# An antibody Fv against a bacterial DUF739 family protein

The surface the binder covers is a mostly helical patch on a bacterial DUF739 family protein, where charged side chains mingle with polar and hydrophobic ones.

Target: MCEKIIFDYSKLKGKIIEKFKTQGNFAAANQLSDRSMSLKLNNGIGLSQEEILKWCKLLDIEISDIPVYFFIQKVSKTKLSREDT

Starting Fv: VH: EVQLQESGPSLVKPSQTLSLTCSVTGDSITDNSWSWIRKFPGNKLEYMGYISYGGNTYYHPSLKSRISITRDTSKNQYYLQLNSVTTEDTATYYCARILRGYWGQGTSVTVSS VL: DIVLTQSPATLSVTPGDSVSLSCRASQSVSIGLHWYQQKSHESPRLLIKYIDTLQSGIPSRFSGSGSGTDFTLSINSVETEDFGMYFCQQGWNLPYTFGGGTKLEIK

The predicted pose of the binder on its target:
Amino acid sequence: MCEKIIFDYSKLKGKIIEKFKTQGNFAAANQLSDRSMSLKLNNGIGLSQEEILKWCKLLDIEISDIPVYFFIQKVSKTKLSREDT
Amino acid sequence: EVQLQESGPSLVKPSQTLSLTCSVTGDSITDNSWSWIRKFPGNKLEYMGYISYGGNTYYHPSLKSRISITRDTSKNQYYLQLNSVTTEDTATYYCARILRGYWGQGTSVTVSS
Amino acid sequence: DIVLTQSPATLSVTPGDSVSLSCRASQSVSIGLHWYQQKSHESPRLLIKYIDTLQSGIPSRFSGSGSGTDFTLSINSVETEDFGMYFCQQGWNLPYTFGGGTKLEIK
Repeated sequence: MCEKIIFDYSKLKGKIIEKFKTQGNFAAANQLSDRSMSLKLNNGIGLSQEEILKWCKLLDIEISDIPVYFFIQKVSKTKLSREDT
Repeated sequence: EVQLQESGPSLVKPSQTLSLTCSVTGDSITDNSWSWIRKFPGNKLEYMGYISYGGNTYYHPSLKSRISITRDTSKNQYYLQLNSVTTEDTATYYCARILRGYWGQGTSVTVSS
Repeated sequence: DIVLTQSPATLSVTPGDSVSLSCRASQSVSIGLHWYQQKSHESPRLLIKYIDTLQSGIPSRFSGSGSGTDFTLSINSVETEDFGMYFCQQGWNLPYTFGGGTKLEIK
């Protein structure tokens, strides 16, 4: 079953705030609207390979850390809650 | 503002274990990759490995059977352990945050009988 | 392992000259090419990361360029403080590797 993968961007969002203070400032640095940036960070639209590399340059993310910032999958809340109860 | 400092023995006998400490101030080692690099006589630099977010490690394949990189986040230190050393392990050892350009001063280690 | 070949091994110049140092990779390293300076008895100093991003505190006479497998560090009007060793380093494929270096020395 090929379902859409949803990524957890919490660590990436933290790095954006650390370096640029707001998502809006980071959006401007990428010539993106606030809406486009929000869609990307909330899994509404994907990131291209070129965007990932550009963002690593802007955010001082090493290539070896790409999996940590860009490819952590969200864990199902419903499955975890049922097992814990 | 960020400083890294290597410490450990300057002389180690063959077949013994080389153990080095990197003490970091001004930044937390819990995030990003923190590396060990060595410079051999003759100015050859070798990337040895890293420890990164979540304690994940990478080791150079030629060292994989004898290297260990660990950390103590409460002391903000990370460590290099290199087992079964030979004279070919004689080098200056650096700890580094390479993407940010932070390097320790380096520590010279000689492996000799 | 990706081999980085630096040329020339030594550059002898007079202060005020402009120079270019070459780094060639055995296969593509994408954007993951960085440049360091190392003077005698000092640790490496990062000059340029990701081909062309000049680090804070590095004089603007330094610049980087290139793509794919061929990369260049340029120094416009060399100053006496610039003499020393220069290394390229690829941070694209593990294990990361360094070039053999170019020594920039006074003529």

One side of the patch holds Lys11, Lys15, Glu18 and Lys19. The other runs from Leu53, Cys56 and Lys57 through an Asp60–Ile61–Glu62 loop to Ile63, Ser64, Asp65, Val68 and Tyr69.

Target residues carry no prefix, while H: and L: mark the binder's heavy and light chains, each numbered sequentially. Each candidate is made from, and compared with, the template, meaning the best design so far. All structures and outcomes here are computed, and none is measured in an assay.

## 1. L:Gln55Asn

Problem: The starting Fv has no reliable placement on the target, so L:Gln55 in CDR-L2 has no known partner. Does shortening it matter?

Solution: The calculation favors this candidate, which becomes the template. L:Asn55 makes no lasting contact with the target, so contacts leave the gain unexplained.

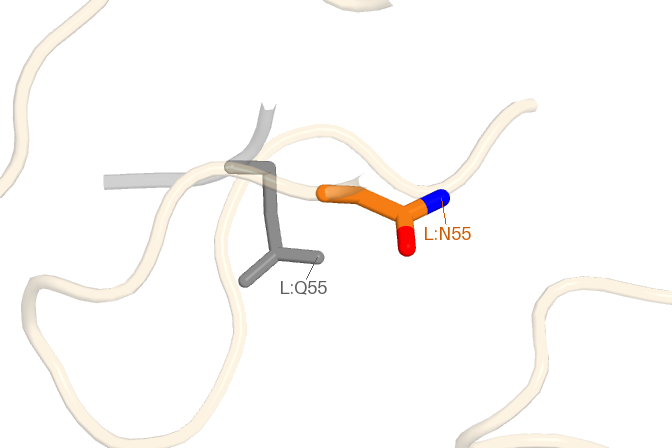
L:Gln55Asn, with the old side chain gray and the new one orange; target residues, blue in these close-ups, are too distant to appear. Throughout, dashed lines are the polar contacts of just the one model drawn; the text counts only contacts that most of the models share.

## 2. H:Asn32Tyr

Problem: H:Asn32 in CDR-H1 hydrogen-bonds to Tyr69. What happens with an aromatic ring here?

Solution: Binding is predicted to weaken greatly, and the model can no longer place the Fv with confidence. The ring may be too bulky for this spot.

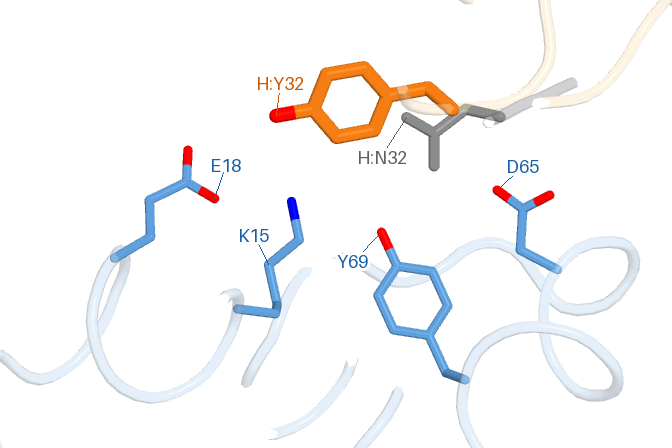
H:Asn32Tyr with target Lys15, Glu18, Asp65 and Tyr69.

## 3. L:Gly32Ala

Problem: L:Gly32 in CDR-L1 has no steady partner. What does a methyl group do?

Solution: It is predicted to strengthen binding and is carried forward. L:Ala32 only grazes Ile63, but L:Ile31 now packs against Lys57 and L:Tyr50 against Cys56. Alanine, less flexible than glycine, may steady the loop and its neighbors.

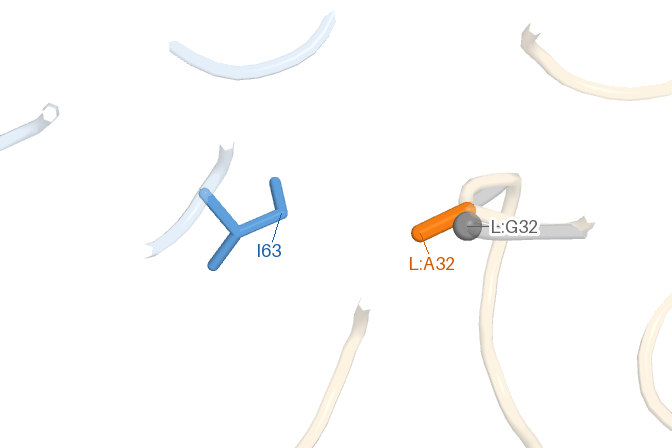
L:Gly32Ala with target Ile63.

## 4. H:Tyr50Leu and H:Ser52Asn

Problem: In CDR-H2, H:Tyr50 rests against Ser64 and H:Ser52 hydrogen-bonds to Asp65. How does replacing both fare?

Solution: Predicted binding is about the same, and the template stays. H:Leu50 skims Ser64, H:Asn52 finds no steady partner, and H:Tyr53 leaves Lys11. A new hydrogen bond from the H:Asp31 backbone to Lys11 may offset these losses.

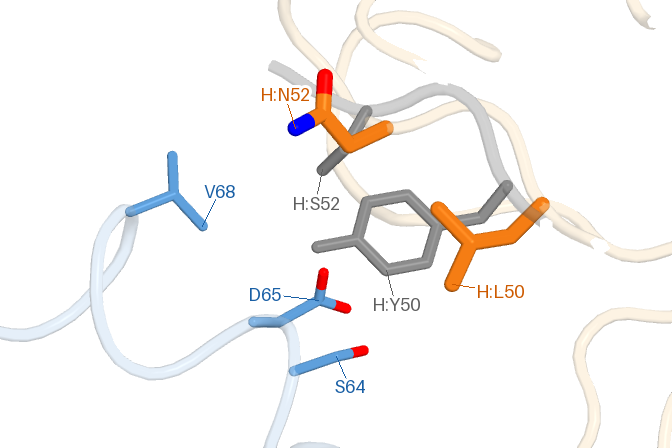
H:Tyr50Leu and H:Ser52Asn with target Ser64, Asp65 and Val68.

## 5. H:Asn32Asp and H:Tyr50Leu

Problem: H:Asn32 bonds to Tyr69, and H:Tyr50 lies on Ser64. What if the leucine comes with an acid at H:32?

Solution: The pair is strongly disfavored by the calculation, and no dependable pose emerges. Since candidate 4 tolerates the leucine, suspicion falls on a negative charge near Asp65 in this template, though neither substitution is tested alone.

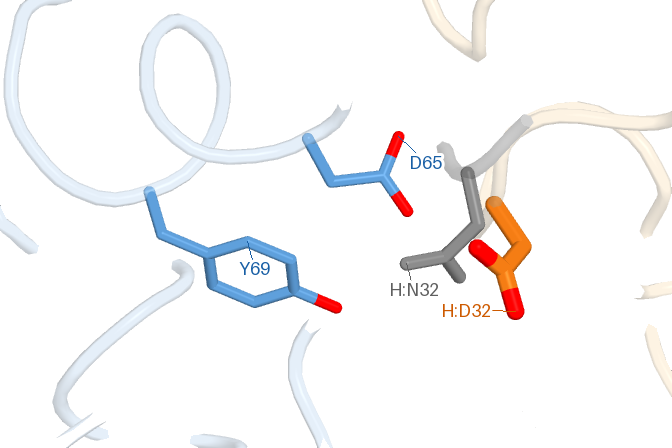
H:Asn32Asp laid onto the template's pose, with target Asp65 and Tyr69.

## 6. H:Ser52Asn

Problem: H:Ser52 hydrogen-bonds to Asp65. What does asparagine do by itself?

Solution: The calculation finds little difference, so the template stands. H:Asn52 only brushes Asp65, L:Ile31 slips off Lys57, and H:Arg100 approaches the similarly charged Lys19. The serine's bond appears dispensable here.

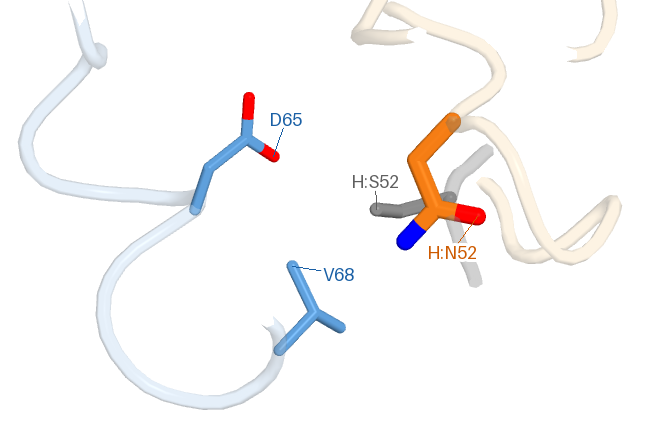
H:Ser52Asn with target Asp65 and Val68.

## 7. H:Tyr50Leu, H:Ser52Asn and H:Tyr53Ala

Problem: H:Tyr50 contacts Ser64, H:Ser52 bonds to Asp65, and H:Tyr53 spreads across Lys11, Val68 and Ile72. What follows from changing all three?

Solution: This candidate is predicted to bind more tightly and becomes the template. H:Leu50 and H:Asn52 pack against Ser64, with the asparagine also bonding to its backbone. H:Ala53 sits on Val68 and bonds through its own backbone to Asp65.

CDR-H1 changes partners too: the H:Thr30 and H:Asp31 backbones bond to Lys11 and Tyr69, respectively, and H:Asn32 trades Tyr69 for Lys15. H:Arg97 loses its salt bridge with Glu62. Only the alanine separates this candidate from candidate 4, so removing that ring makes the difference in this background, probably by letting the loop settle closer.

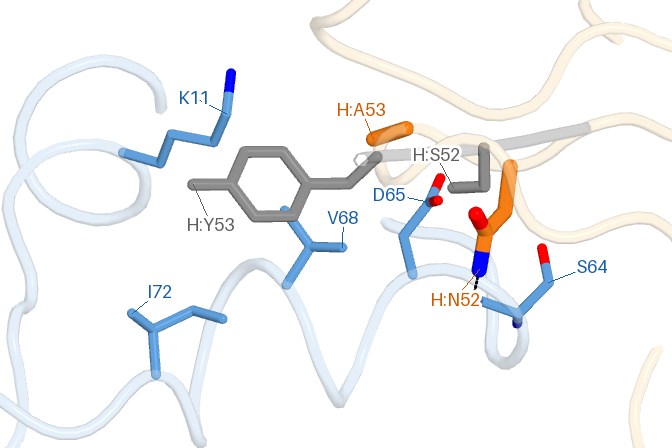
H:Tyr53Ala and H:Ser52Asn with target Lys11, Ser64, Asp65, Val68 and Ile72.

## 8. H:Asn52Leu and L:Tyr96Trp

Problem: H:Asn52 and L:Tyr96, in CDR-L3, both bond to the Ser64 backbone, and the tyrosine also bonds to the Glu62 and Ser64 side chains. How do more hydrophobic residues compare?

Solution: They are predicted to weaken binding. H:Leu52 hardly reaches Ser64, L:Trp96 merely packs against it, and CDR-H1 rearranges its bonds. Losing the amide and hydroxyl probably costs more than a new H:Leu99 backbone bond to Glu62 returns, but the blame cannot be divided.

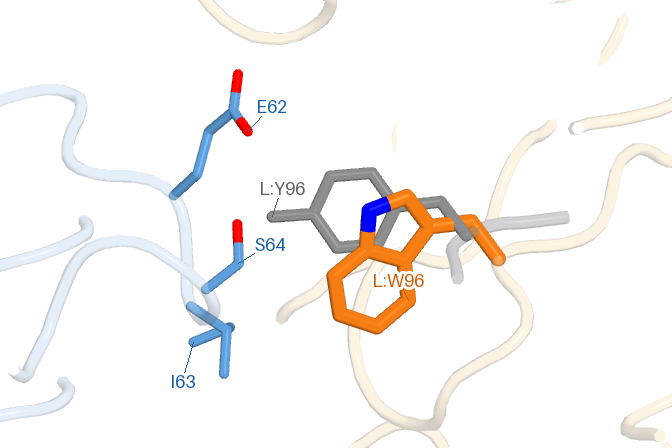
L:Tyr96Trp with target Glu62, Ile63 and Ser64.

## 9. L:Ile31Leu

Problem: L:Ile31 lies against Leu53 and Lys57. Does moving its branch point matter?

Solution: Predicted binding scarcely changes, and the isoleucine stays. L:Leu31 keeps just a light touch on Leu53, suggesting that a snug fit here is not essential.

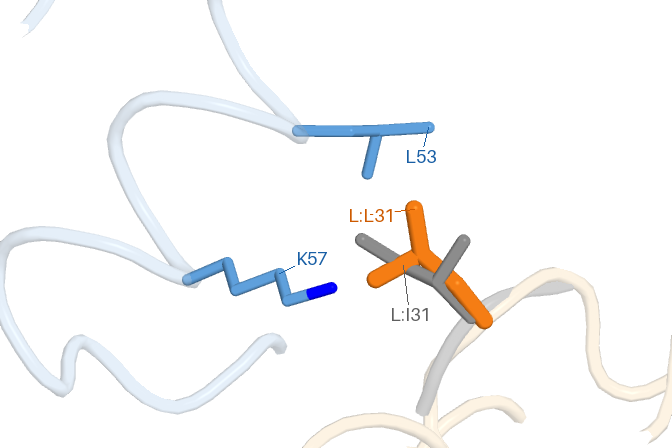
L:Ile31Leu with target Leu53 and Lys57.

## 10. H:Arg97Gly, H:Leu99Phe and L:Leu94Lys

Problem: In CDR-H3, H:Arg97 sits near the like charge of Lys15 and H:Leu99 covers Asp60 and Glu62, while L:Leu94 rests on Ser64. What is the net effect of these substitutions?

Solution: The candidate is predicted to bind far more weakly. H:Phe99 adds Ile61 to its contacts, but H:Gly97 and L:Lys94 hold nothing steadily, H:Ile98 leaves Glu62, and H:Arg100 leaves Asp60. A disturbed CDR-H3 and lost packing on Ser64 may together outweigh any relief from repulsion.

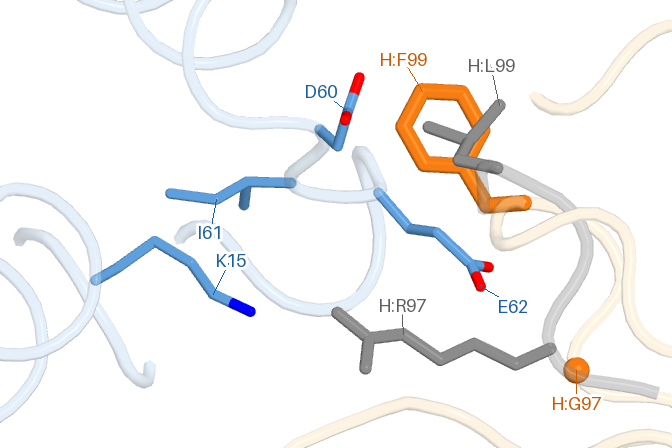
H:Leu99Phe and H:Arg97Gly with target Lys15, Asp60, Ile61 and Glu62.

## 11. L:Ser30Asp and L:Tyr50Gly

Problem: L:Ser30 grazes Leu53. L:Tyr50 in CDR-L2 lies across Cys56 and Lys57 and bonds to the Ile61 backbone. How do an acid and a glycine fare?

Solution: The calculation strongly disfavors them and yields no convincing pose. Glycine supplies neither the ring's packing nor its hydroxyl, a likely cause, although the aspartate may contribute.

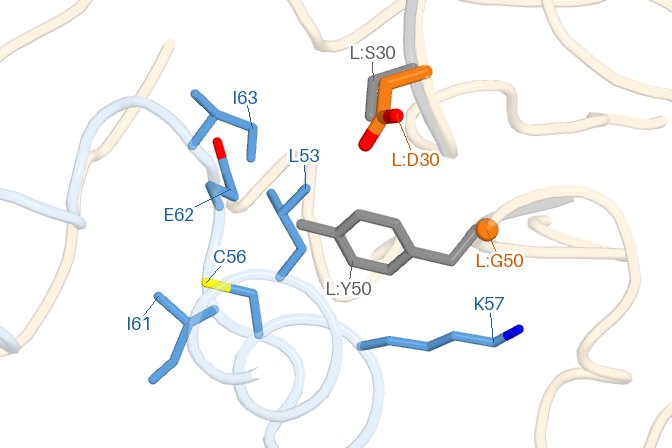
L:Tyr50Gly and L:Ser30Asp laid onto the template's pose, with target Leu53, Cys56, Lys57, Ile61, Glu62 and Ile63.

## 12. H:Asn52Ser

Problem: H:Asn52 packs against Ser64 and bonds to its backbone. What does restoring the original serine do?

Solution: The reversal is predicted to weaken binding. H:Ser52 makes only glancing contact with Asp65, H:Ala53 loses both Asp65 and Val68, and H:Ile98 leaves Glu62, though some contacts form elsewhere. Asparagine, neutral in candidate 6, seems to help once H:Leu50 and H:Ala53 let it reach Ser64.

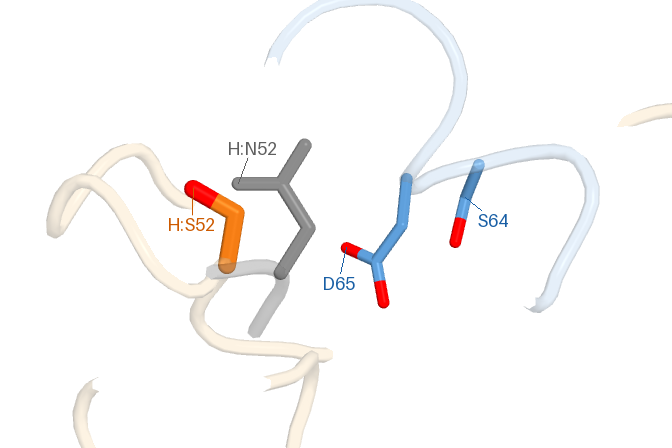
H:Asn52Ser with target Ser64 and Asp65.

## 13. H:Thr30Asp, H:Ser33Arg and L:Gly91Tyr

Problem: The H:Thr30 backbone bonds to Lys11, H:Ser33 bonds to Ser64 and Asp65, and L:Gly91 skims Ile63. What do two charges and a ring bring?

Solution: Predicted binding is much weaker, with no trustworthy placement. Arginine might seem to suit the nearby acids, but it and the tyrosine replace tiny residues close to the target. Crowding is plausible, though no single substitution can be blamed.

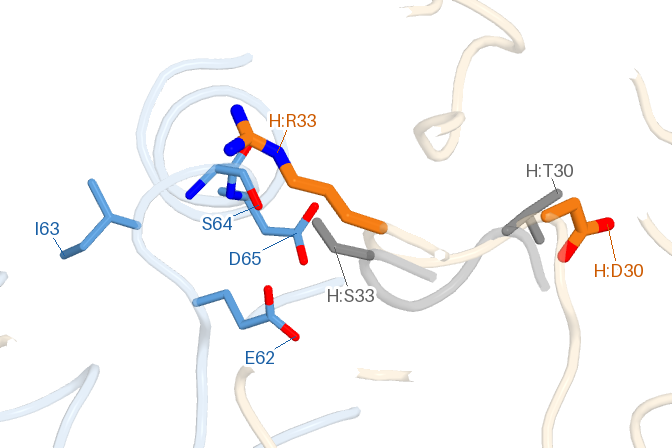
H:Ser33Arg and H:Thr30Asp laid onto the template's pose, with target Glu62, Ile63, Ser64 and Asp65.

## 14. H:Asn32Asp and H:Trp34Arg

Problem: H:Asn32 now bonds to Lys15, while H:Trp34 has no steady target contact. How does a pair of opposite charges fare in CDR-H1?

Solution: The pair is favored by the calculation and enters the template. H:Asp32 only brushes Asp65, H:Arg34 has no steady target partner, and H:Arg100 stops packing against Asp60, so the contacts do not explain the gain. The contrast with candidate 5 could reflect the arginine or the altered CDR-H2.

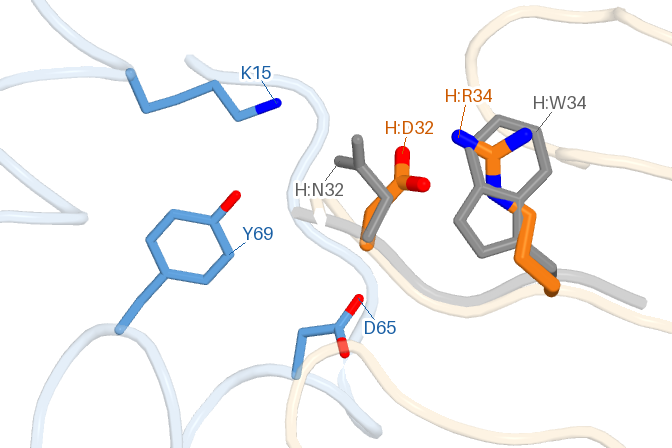
H:Asn32Asp and H:Trp34Arg with target Lys15, Asp65 and Tyr69.

## 15. L:Asn55Gln

Problem: L:Asn55 has no lasting contact with the target. What happens when glutamine returns?

Solution: The calculation rates the two about equally, and asparagine is kept. Glutamine finds no partner either, so the benefit in candidate 1 apparently does not extend to this background.

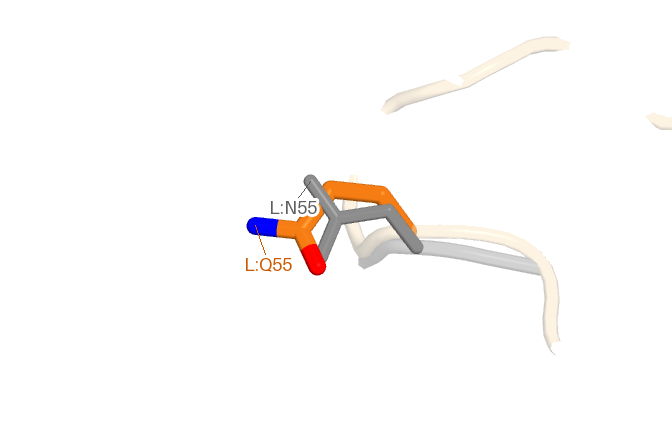
L:Asn55Gln, with no target residue near enough to draw.

## 16. H:Thr30Tyr, H:Ile98His and L:Tyr50Asp

Problem: The H:Thr30 backbone bonds to Lys11, H:Ile98 rests on Glu62, and L:Tyr50 engages Cys56, Lys57 and Ile61. What comes of replacing them together?

Solution: Binding is predicted to weaken sharply, and the pose becomes uncertain. Aspartate could in principle pair with Lys57, but it lacks tyrosine's reach and broad face. The heavy-chain substitutions may share responsibility.

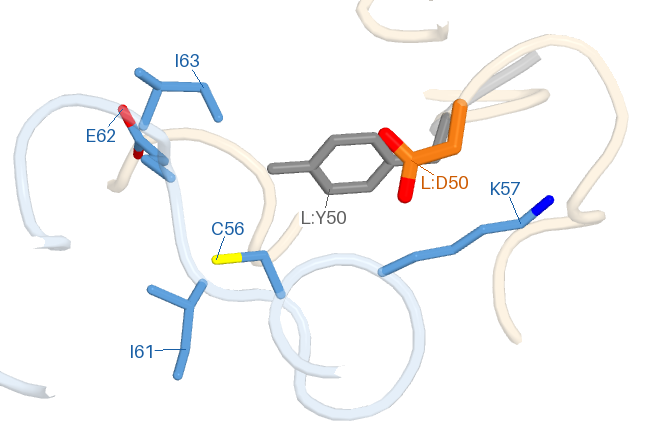
L:Tyr50Asp laid onto the template's pose, with target Cys56, Lys57, Ile61, Glu62 and Ile63.

## 17. H:Ser33Asn

Problem: H:Ser33 bonds to Ser64 and, through both side chain and backbone, to Asp65. How does a somewhat larger polar residue compare?

Solution: This candidate is predicted to bind more weakly. H:Asn33 bonds to Glu62 and Asp65 but not Ser64. The H:Thr30 and H:Asp31 backbone bonds vanish, H:Leu50 leaves Ser64, and H:Asp32 nears the like charge of Glu62. The extra bulk probably shifts the loop, at a cost that a new H:Arg97 salt bridge with Glu18 does not cover.

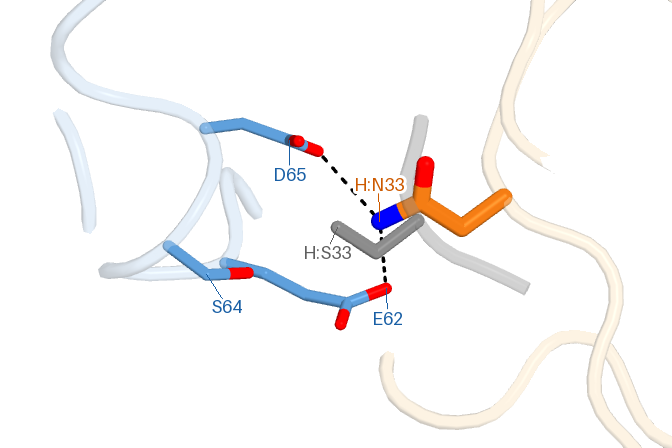
H:Ser33Asn with target Glu62, Ser64 and Asp65.

## 18. L:Ser30Val, L:Lys49Ser and L:Tyr50Ile

Problem: L:Ser30 grazes Leu53, and the framework residue L:Lys49 forms a salt bridge with Asp60 while lying near Lys19. L:Tyr50 covers Cys56 and Lys57 and bonds to Lys57 and the Ile61 backbone. How do these replacements fare?

Solution: They are heavily disfavored by the calculation, leaving no reliable pose. Serine cannot form the salt bridge and isoleucine has no hydroxyl. Either loss could matter, as could the valine.

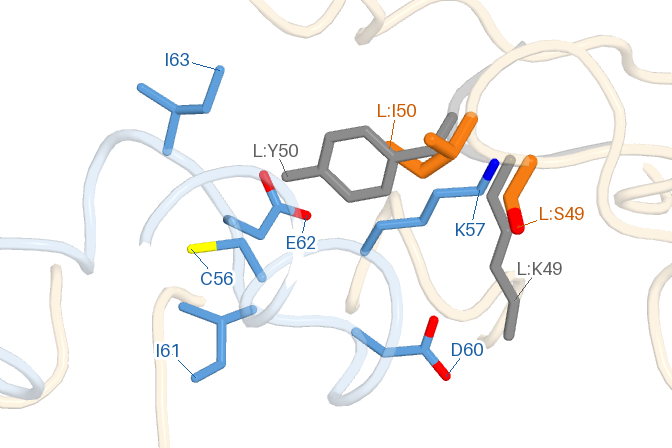
L:Tyr50Ile and L:Lys49Ser laid onto the template's pose, with target Cys56, Lys57, Asp60, Ile61, Glu62 and Ile63.

## What the target asks of a binder

Candidate 14 is the best design, with a confidently modelled interface and much stronger predicted binding than the start. It carries H:Asn32Asp, H:Trp34Arg, H:Tyr50Leu, H:Ser52Asn, H:Tyr53Ala, L:Gly32Ala and L:Gln55Asn.

Final Fv: VH: EVQLQESGPSLVKPSQTLSLTCSVTGDSITDDSRSWIRKFPGNKLEYMGLINAGGNTYYHPSLKSRISITRDTSKNQYYLQLNSVTTEDTATYYCARILRGYWGQGTSVTVSS VL: DIVLTQSPATLSVTPGDSVSLSCRASQSVSIALHWYQQKSHESPRLLIKYIDTLNSGIPSRFSGSGSGTDFTLSINSVETEDFGMYFCQQGWNLPYTFGGGTKLEIK

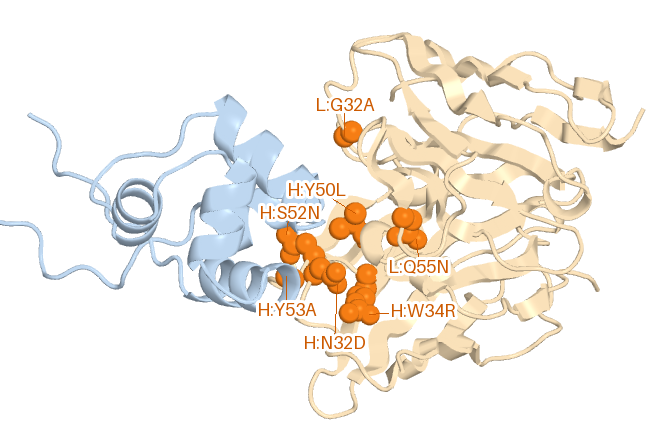
The final complex, with the target pale blue, the binder pale orange and side chains that differ from the start as orange spheres.

Around Ser64 and Asp65, the predictions favor compact hydrogen-bonding residues: serine at H:33 and asparagine at H:52, the latter alongside H:Leu50 and a small H:Ala53 against Val68. L:Tyr96 adds bonds to Glu62 and Ser64, and the CDR-H1 backbone holds Lys11 and Tyr69.

Toward Cys56 and Lys57, they favor alanine over glycine at L:32 and appear to favor tyrosine at L:50. Every candidate lacking that tyrosine loses its pose, although each has other substitutions too. L:31 accepts isoleucine or leucine.

The modelled interface also includes packing by H:Ile98 and H:Leu99 on the acidic loop, L:Trp92 on Leu53 and Ile63, and L:Leu94 on Ser64. Salt bridges join L:Lys49 to Asp60, L:Asp52 to Lys57 and H:Arg100 to Glu18. None of these is tested alone.

The predictions argue against tyrosine at H:32, enlarging H:33, and giving up the amide at H:52 and hydroxyl at L:96 for hydrophobic bulk. They favor judging neighbors together, since asparagine at H:52 and aspartate at H:32 each fare differently in different company.